The target is a bacterial acyltransferase, or possibly one domain of it.

Target sequence: MGNNSYINPNCIIICQEKIEIGNECAISWNFTAMDTDLHHITGSPLTAPIIIEDNVWIGANVTVLKGVRIGKGAVIAAQAVVTKNVPPHSLVAGNPAKLIREQVEWKM

Starting nanobody, numbered sequentially along the chain: QVQLVESGGGLVQAGGSLRLSCAASGSSISSYNVGWYRQAPGKQRELVAAILIGPPLVYADSVKGRFTLSRDNAKNTVYLQMNSLKPEDTAVYYCNVLGEDEYWGQGTQVTVSS

The predicted pose of the binder on its target:
Amino acid sequence: MGNNSYINPNCIIICQEKIEIGNECAISWNFTAMDTDLHHITGSPLTAPIIIEDNVWIGANVTVLKGVRIGKGAVIAAQAVVTKNVPPHSLVAGNPAKLIREQVEWKM
Amino acid sequence: QVQLVESGGGLVQAGGSLRLSCAASGSSISSYNVGWYRQAPGKQRELVAAILIGPPLVYADSVKGRFTLSRDNAKNTVYLQMNSLKPEDTAVYYCNVLGEDEYWGQGTQVTVSS
Repeated sequence: MGNNSYINPNCIIICQEKIEIGNECAISWNFTAMDTDLHHITGSPLTAPIIIEDNVWIGANVTVLKGVRIGKGAVIAAQAVVTKNVPPHSLVAGNPAKLIREQVEWKM
Repeated sequence: QVQLVESGGGLVQAGGSLRLSCAASGSSISSYNVGWYRQAPGKQRELVAAILIGPPLVYADSVKGRFTLSRDNAKNTVYLQMNSLKPEDTAVYYCNVLGEDEYWGQGTQVTVSS
């Protein structure tokens, strides 16, 4: 986990390969990250790394699945289920998460 | 189920200001990720600002520094303060819950003359 990043309580981190968290990230309550399907699925790798780049905001009750890269400065709205990569400086929301807008900035 | 109604639009000269309101009924507005969107004629609707559950405020780069979000929970209302308005800000403005694609209010027209 990078510098000045924090994770609030009740997070579930299931790491069988790699989960990286960059600098200056803010991760809210009940975050779930799993870099594994926990079961073998034909035609899909069991694990794939999760990479959360710098300055990412992750809202409460967010789930991130295997192989997802969340780009620098991205914002993951609360309750999202992130199944695909998130571009840098982008807002995503929903289950499954979808791109709401690129070229955004977040602040407290 | 929350219902959102936009108001506060109007005609203003470039450089001027307007404050839009997004009034909620049926539920507390603080329980939702709320976005302000705009749609100019012939263009797709685009998010310009969002006030999320939790502390973060989100702004499109094109409006950063000119638009400011706030929320008044007692009035169950989100505000979009728009300063230093430009002709390219001319659009119908909508507020909606992030991720909602089917149900939109009437919107409020903002027209910025040069």

None of these binders has been made or assayed, so every structure and binding effect is a prediction.

The first step, P55->Y with G99->P, leaves the binder predicted to be much weaker than the starting design. Originally, P55 in CDR2 rests against target W57 and M108, while the backbone of G99 in CDR3 hydrogen-bonds to target K98. The variant cannot be placed reliably on the target, and either mutation could be responsible.

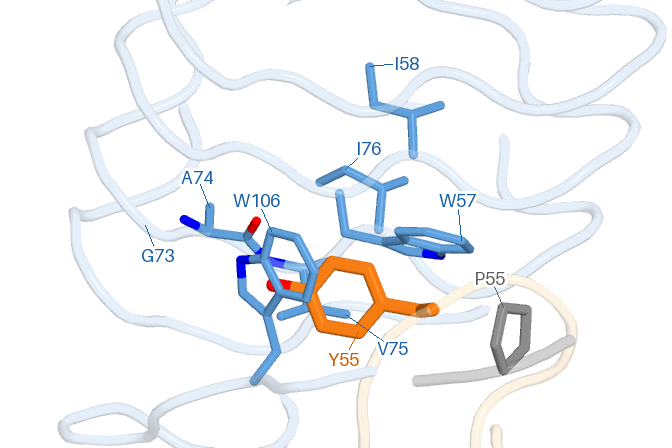
P55->Y near target W57, V75 and W106, with the old side chain gray, the new one orange and target residues blue. Throughout, dashed lines are the polar contacts of just the one model drawn; the description keeps to bonds found in a majority of the models.

With N33->G and P55->T, the binder is expected to bind far less tightly. N33 in CDR1 only grazes target A77 and A78, whereas threonine at 55 removes a rigid ring beside target W57. No dependable binding mode emerges. Both mutations allow more backbone motion, which may unsettle the loops.

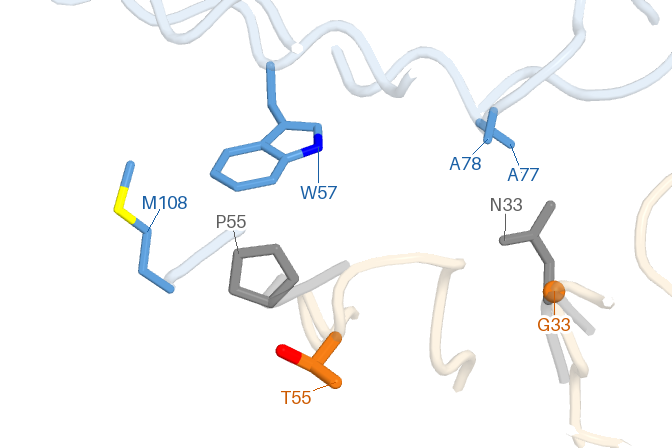
N33->G and P55->T with target W57, A77, A78 and M108.

The P56->L, L98->K variant is predicted to bind the target far worse, and its placement is uncertain. In the starting design, P56 in CDR2 touches target W57, and L98 in CDR3 lies against target L91 and A93. Lysine would bring a charge to that nonpolar patch, a plausible cost, though this step cannot separate the two mutations.

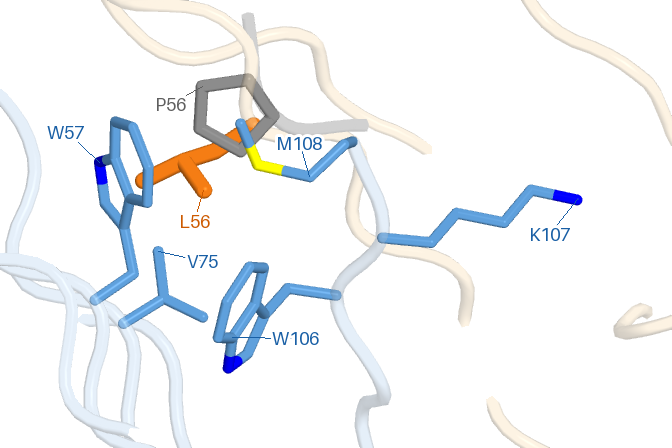
P56->L near target W57, W106 and M108.

Per the model, N33->V with L98->V probably impairs recognition of the target severely. Their new contacts are unclear. Valine is hydrophobic but shorter than leucine, so at 98 it may fall short of target L91 and A93. The loss of a polar group at 33 could also matter.

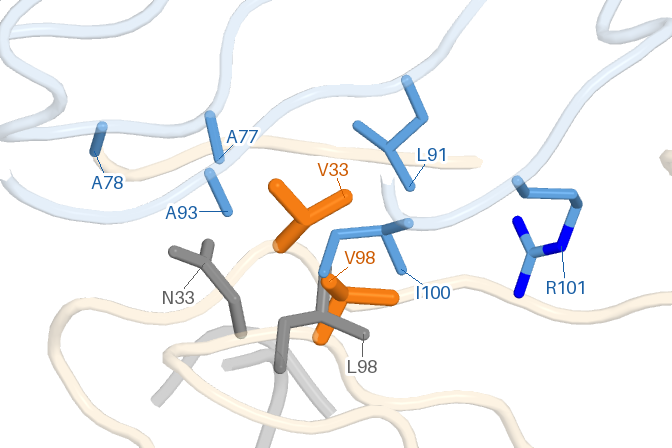
N33->V and L98->V with target A77, A78, L91 and A93.

Under G99->P alone, interaction with the target is predicted to be favoured. Glycine's backbone hydrogen bond to target K98 gives way to contacts between the proline and target A93 and G94. Nearby, binder L98 trades target A93 for I100, and binder E100 takes over from binder D101 in the salt bridge to target K98. Proline may hold CDR3 in a shape that suits this surface. The result also casts suspicion on P55->Y in the first step. This variant becomes the current lead.

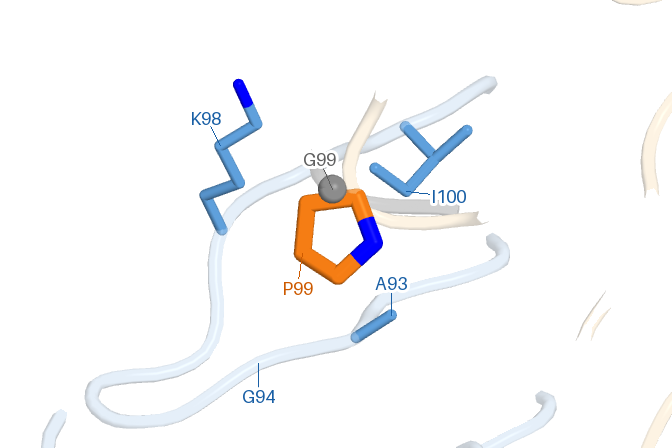
G99->P with target A93, G94, K98 and I100.

Adding N33->D and L98->I leaves the binder a stronger one in the prediction. D33 skims target A77 and A78 much as asparagine does. I98 keeps the contact with target I100 but loses L91, and binder P55 loses target M108. These contacts do not explain the gain, and neither mutation can be credited alone. Both join G99->P in the current lead.

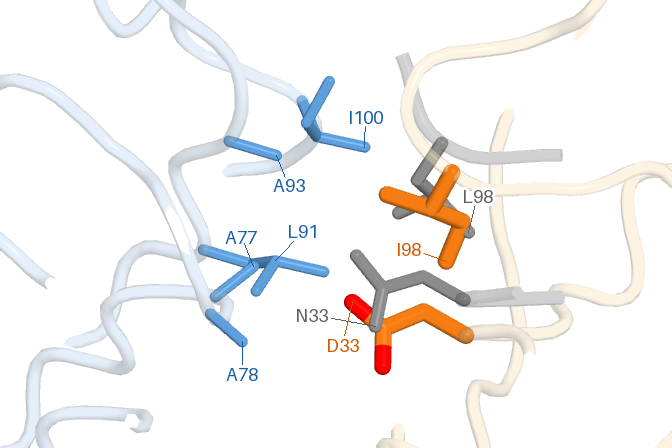
N33->D and L98->I with target A77, A78, L91 and I100.

With D33->E and P56->T, the binder is expected to bind much less tightly than the current lead, and it finds no convincing position on the target. Glutamate lengthens a side chain that makes only marginal contact. Threonine introduces a hydroxyl where P56 now meets target W57 and W106, whose aromatic rings may prefer a nonpolar neighbour.

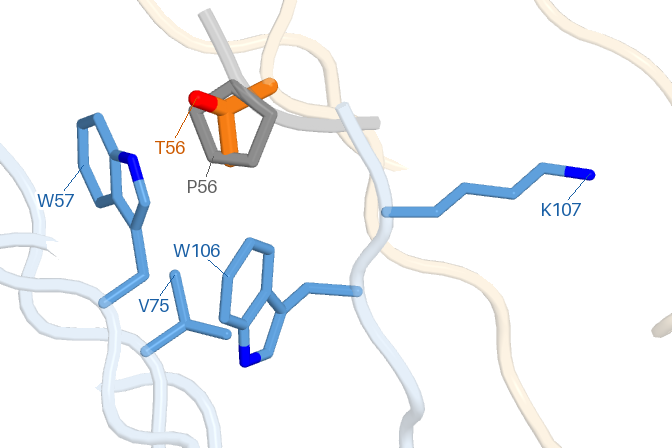
P56->T near target W57, V75 and W106.

The V58->F, I98->L variant is modelled to bind the target far worse, with no trustworthy geometry to inspect. In the current lead, V58 in CDR2 nestles against target V75 and V104, and I98 touches target I100. Since earlier leads accommodate leucine at 98, the likelier problem is a phenyl ring too large for the space at 58.

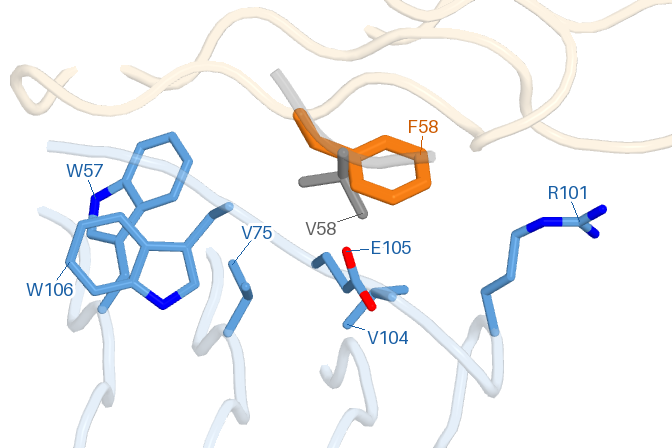
V58->F among target V75, V104 and W106.

Per the model, I53->E probably does serious harm to recognition of the target. This CDR2 isoleucine touches target A78 in the starting design and only brushes target W57 in the current lead, so lost contacts hardly explain why the variant no longer docks reliably. A charge may be unwelcome here, or isoleucine may support the loop.

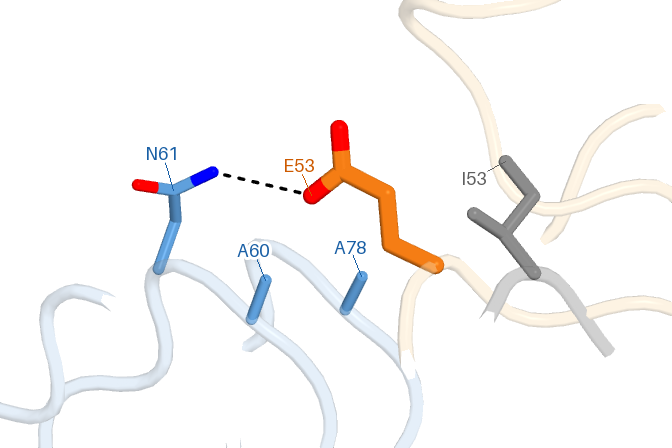
I53->E near target A60, N61 and A78.

Under V58->H, interaction with the target is predicted to be strongly disfavoured, and the binding mode becomes uncertain. A larger, polar ring replaces the valine that fits against target V75 and V104. This single mutation supports the idea that the site wants a compact hydrophobic side chain.

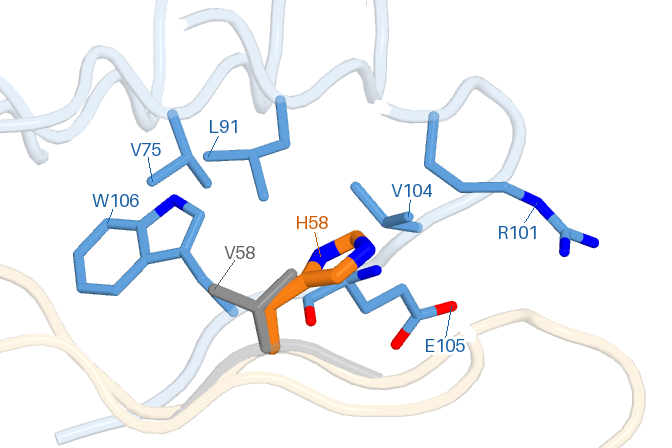
V58->H among target V75, L91 and V104.

Combining G54->V with L57->D leaves the binder much weaker by prediction, without a well-defined complex. In the current lead, G54 lies just within reach of target W57, and binder L57 makes a backbone-to-backbone hydrogen bond with target K107. Valine may not tolerate the backbone angles open to glycine, while aspartate is a poorer strand former than leucine. Either could distort CDR2.

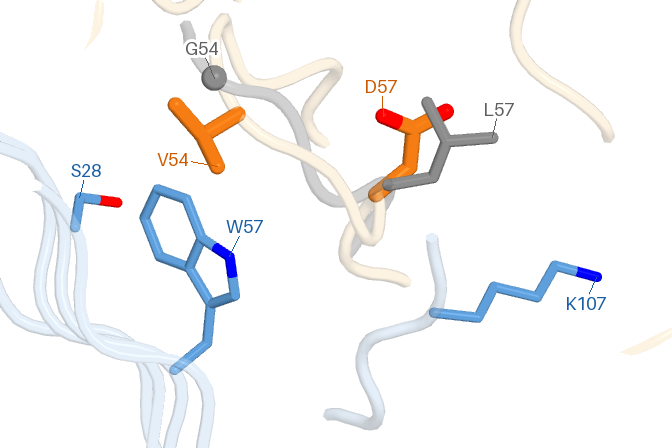
G54->V and L57->D near target S28, W57 and K107.

With L52->R, the binder is expected to bind far less tightly. L52 in CDR2 has only slight contact with target V75 and L91, yet the variant cannot be positioned with any assurance. A long, charged arginine probably has trouble fitting beside these nonpolar residues.

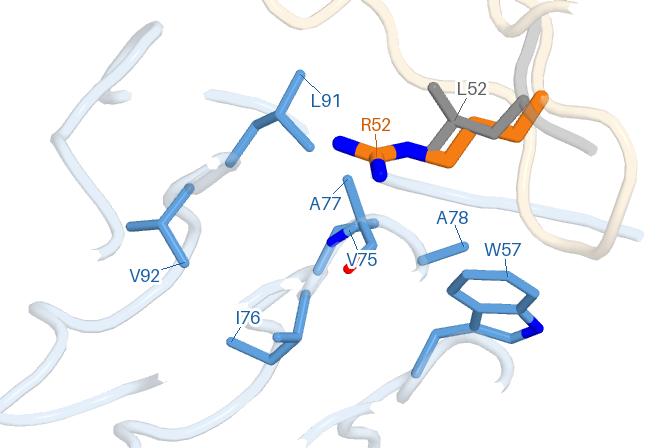
L52->R near target W57, V75 and L91.

The P56->I variant is predicted to bind the target better. Isoleucine retains proline's contacts with target W57 and W106 and also reaches M108, so the gain plausibly comes from covering more of this hydrophobic cluster. Threonine branches similarly but is polar, which may have contributed to the earlier loss with D33->E. The loss with leucine here could stem from the accompanying L98->K. P56->I is carried into the current lead.

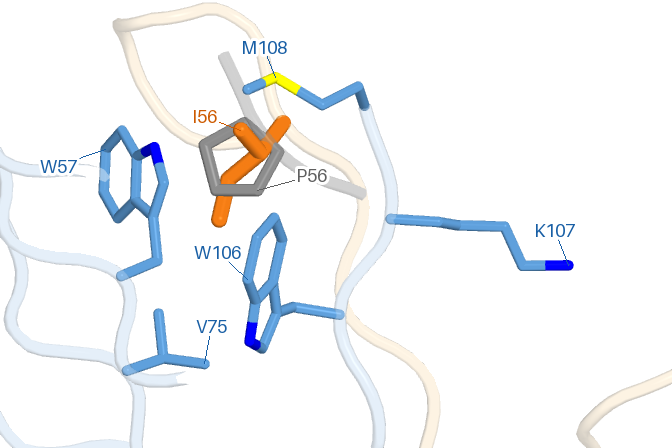
P56->I with target W57, W106 and M108.

Per the model, I98->K probably impairs recognition of the target sharply, and the complex is no longer well determined. Isoleucine offers target I100 a hydrocarbon surface, whereas lysine brings a positive charge that is costly to shield from water. Tested alone this time, lysine strengthens the case that it also hurt when paired with P56->L.

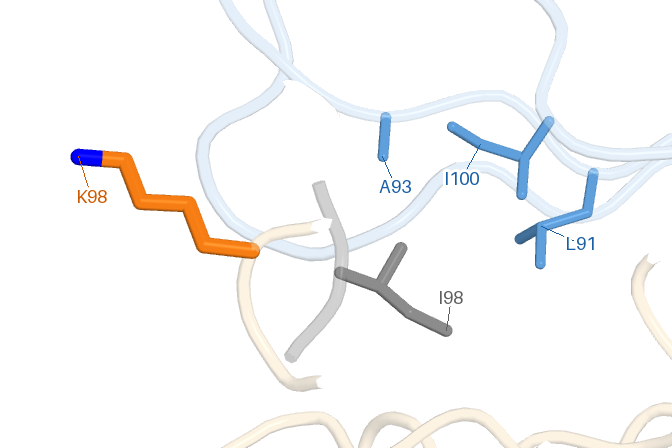
I98->K near target L91, A93 and I100.

Under I56->M, interaction with the target is predicted to be disfavoured. Methionine still touches target W57, W106 and M108 and adds K107, so the contacts alone do not account for the decline. Its flexible chain may pay more to settle into place than branched isoleucine does. Touching more residues need not mean a better fit.

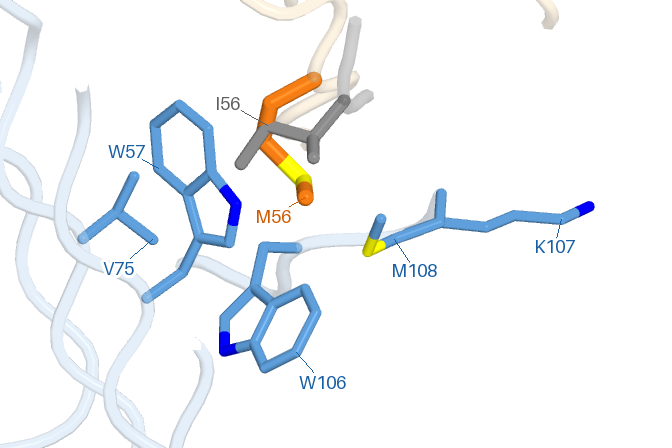
I56->M with target W57, W106, K107 and M108.

Introducing V58->T and Y59->R leaves the binder predicted to be far weaker, with its placement in doubt. Threonine matches valine's shape but presents a hydroxyl to target V75 and V104. Y59 in CDR2 forms a backbone hydrogen bond with target E105 and leans on target K107, whose positive charge could repel arginine. Either mutation might explain the loss.

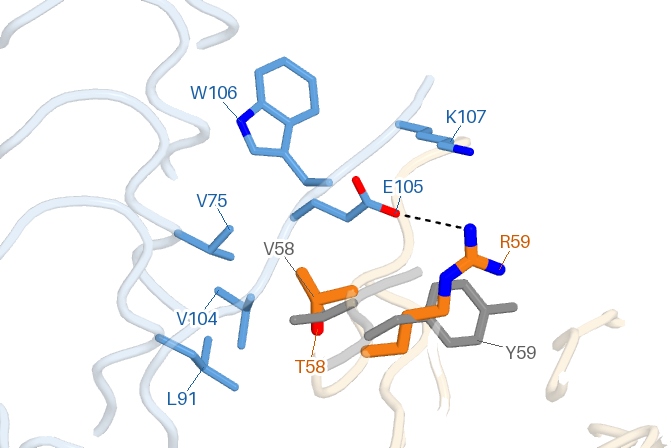
V58->T and Y59->R with target V75, V104, E105 and K107.

The best design overall is the current lead, carrying N33->D, P56->I, L98->I and G99->P. It is predicted to bind far better than the starting nanobody, and its interface is modelled with confidence.

Final sequence: QVQLVESGGGLVQAGGSLRLSCAASGSSISSYDVGWYRQAPGKQRELVAAILIGPILVYADSVKGRFTLSRDNAKNTVYLQMNSLKPEDTAVYYCNVIPEDEYWGQGTQVTVSS

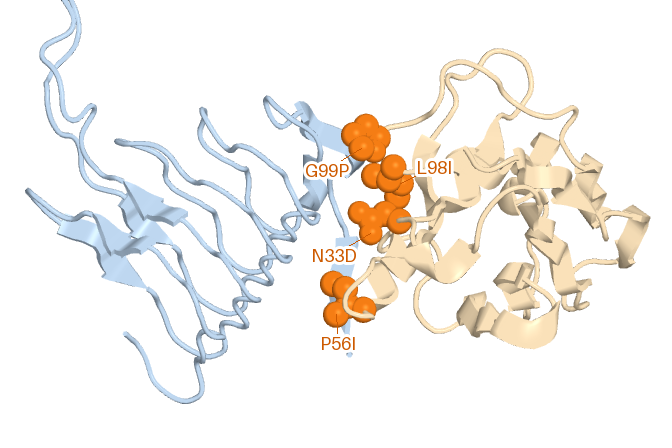
The final complex, with the target pale blue, the binder pale orange and side chains that differ from the start as orange spheres.

Against this target, the predictions favour a binder that pairs like a strand with the target's C-terminal stretch. Binder L57, Y59 and D61 make backbone hydrogen bonds to target K107, E105 and Q103, respectively. The framework contributes as well: binder E46 and K64 form salt bridges with target R101 and E105, and binder L47 holds target R101 through a backbone hydrogen bond and close contact. These framework residues are never varied, so their importance is inferred from the structure.

Around that pairing, the predictions favour hydrophobic side chains of the right size and shape. Position 56 does best with isoleucine against target W57, W106 and M108, and position 58 with valine against target V75 and V104. In CDR3, proline at 99 suits target A93, while position 98 wants a nonpolar residue such as isoleucine against target I100. Aspartate at 33 is compatible, though its own benefit is unproven.

The predictions argue against charge at binder positions 52, 53 and 98, rings at 58, and methionine in place of isoleucine at 56. G54 and P55 are also safest kept, although the evidence there comes only from paired mutations.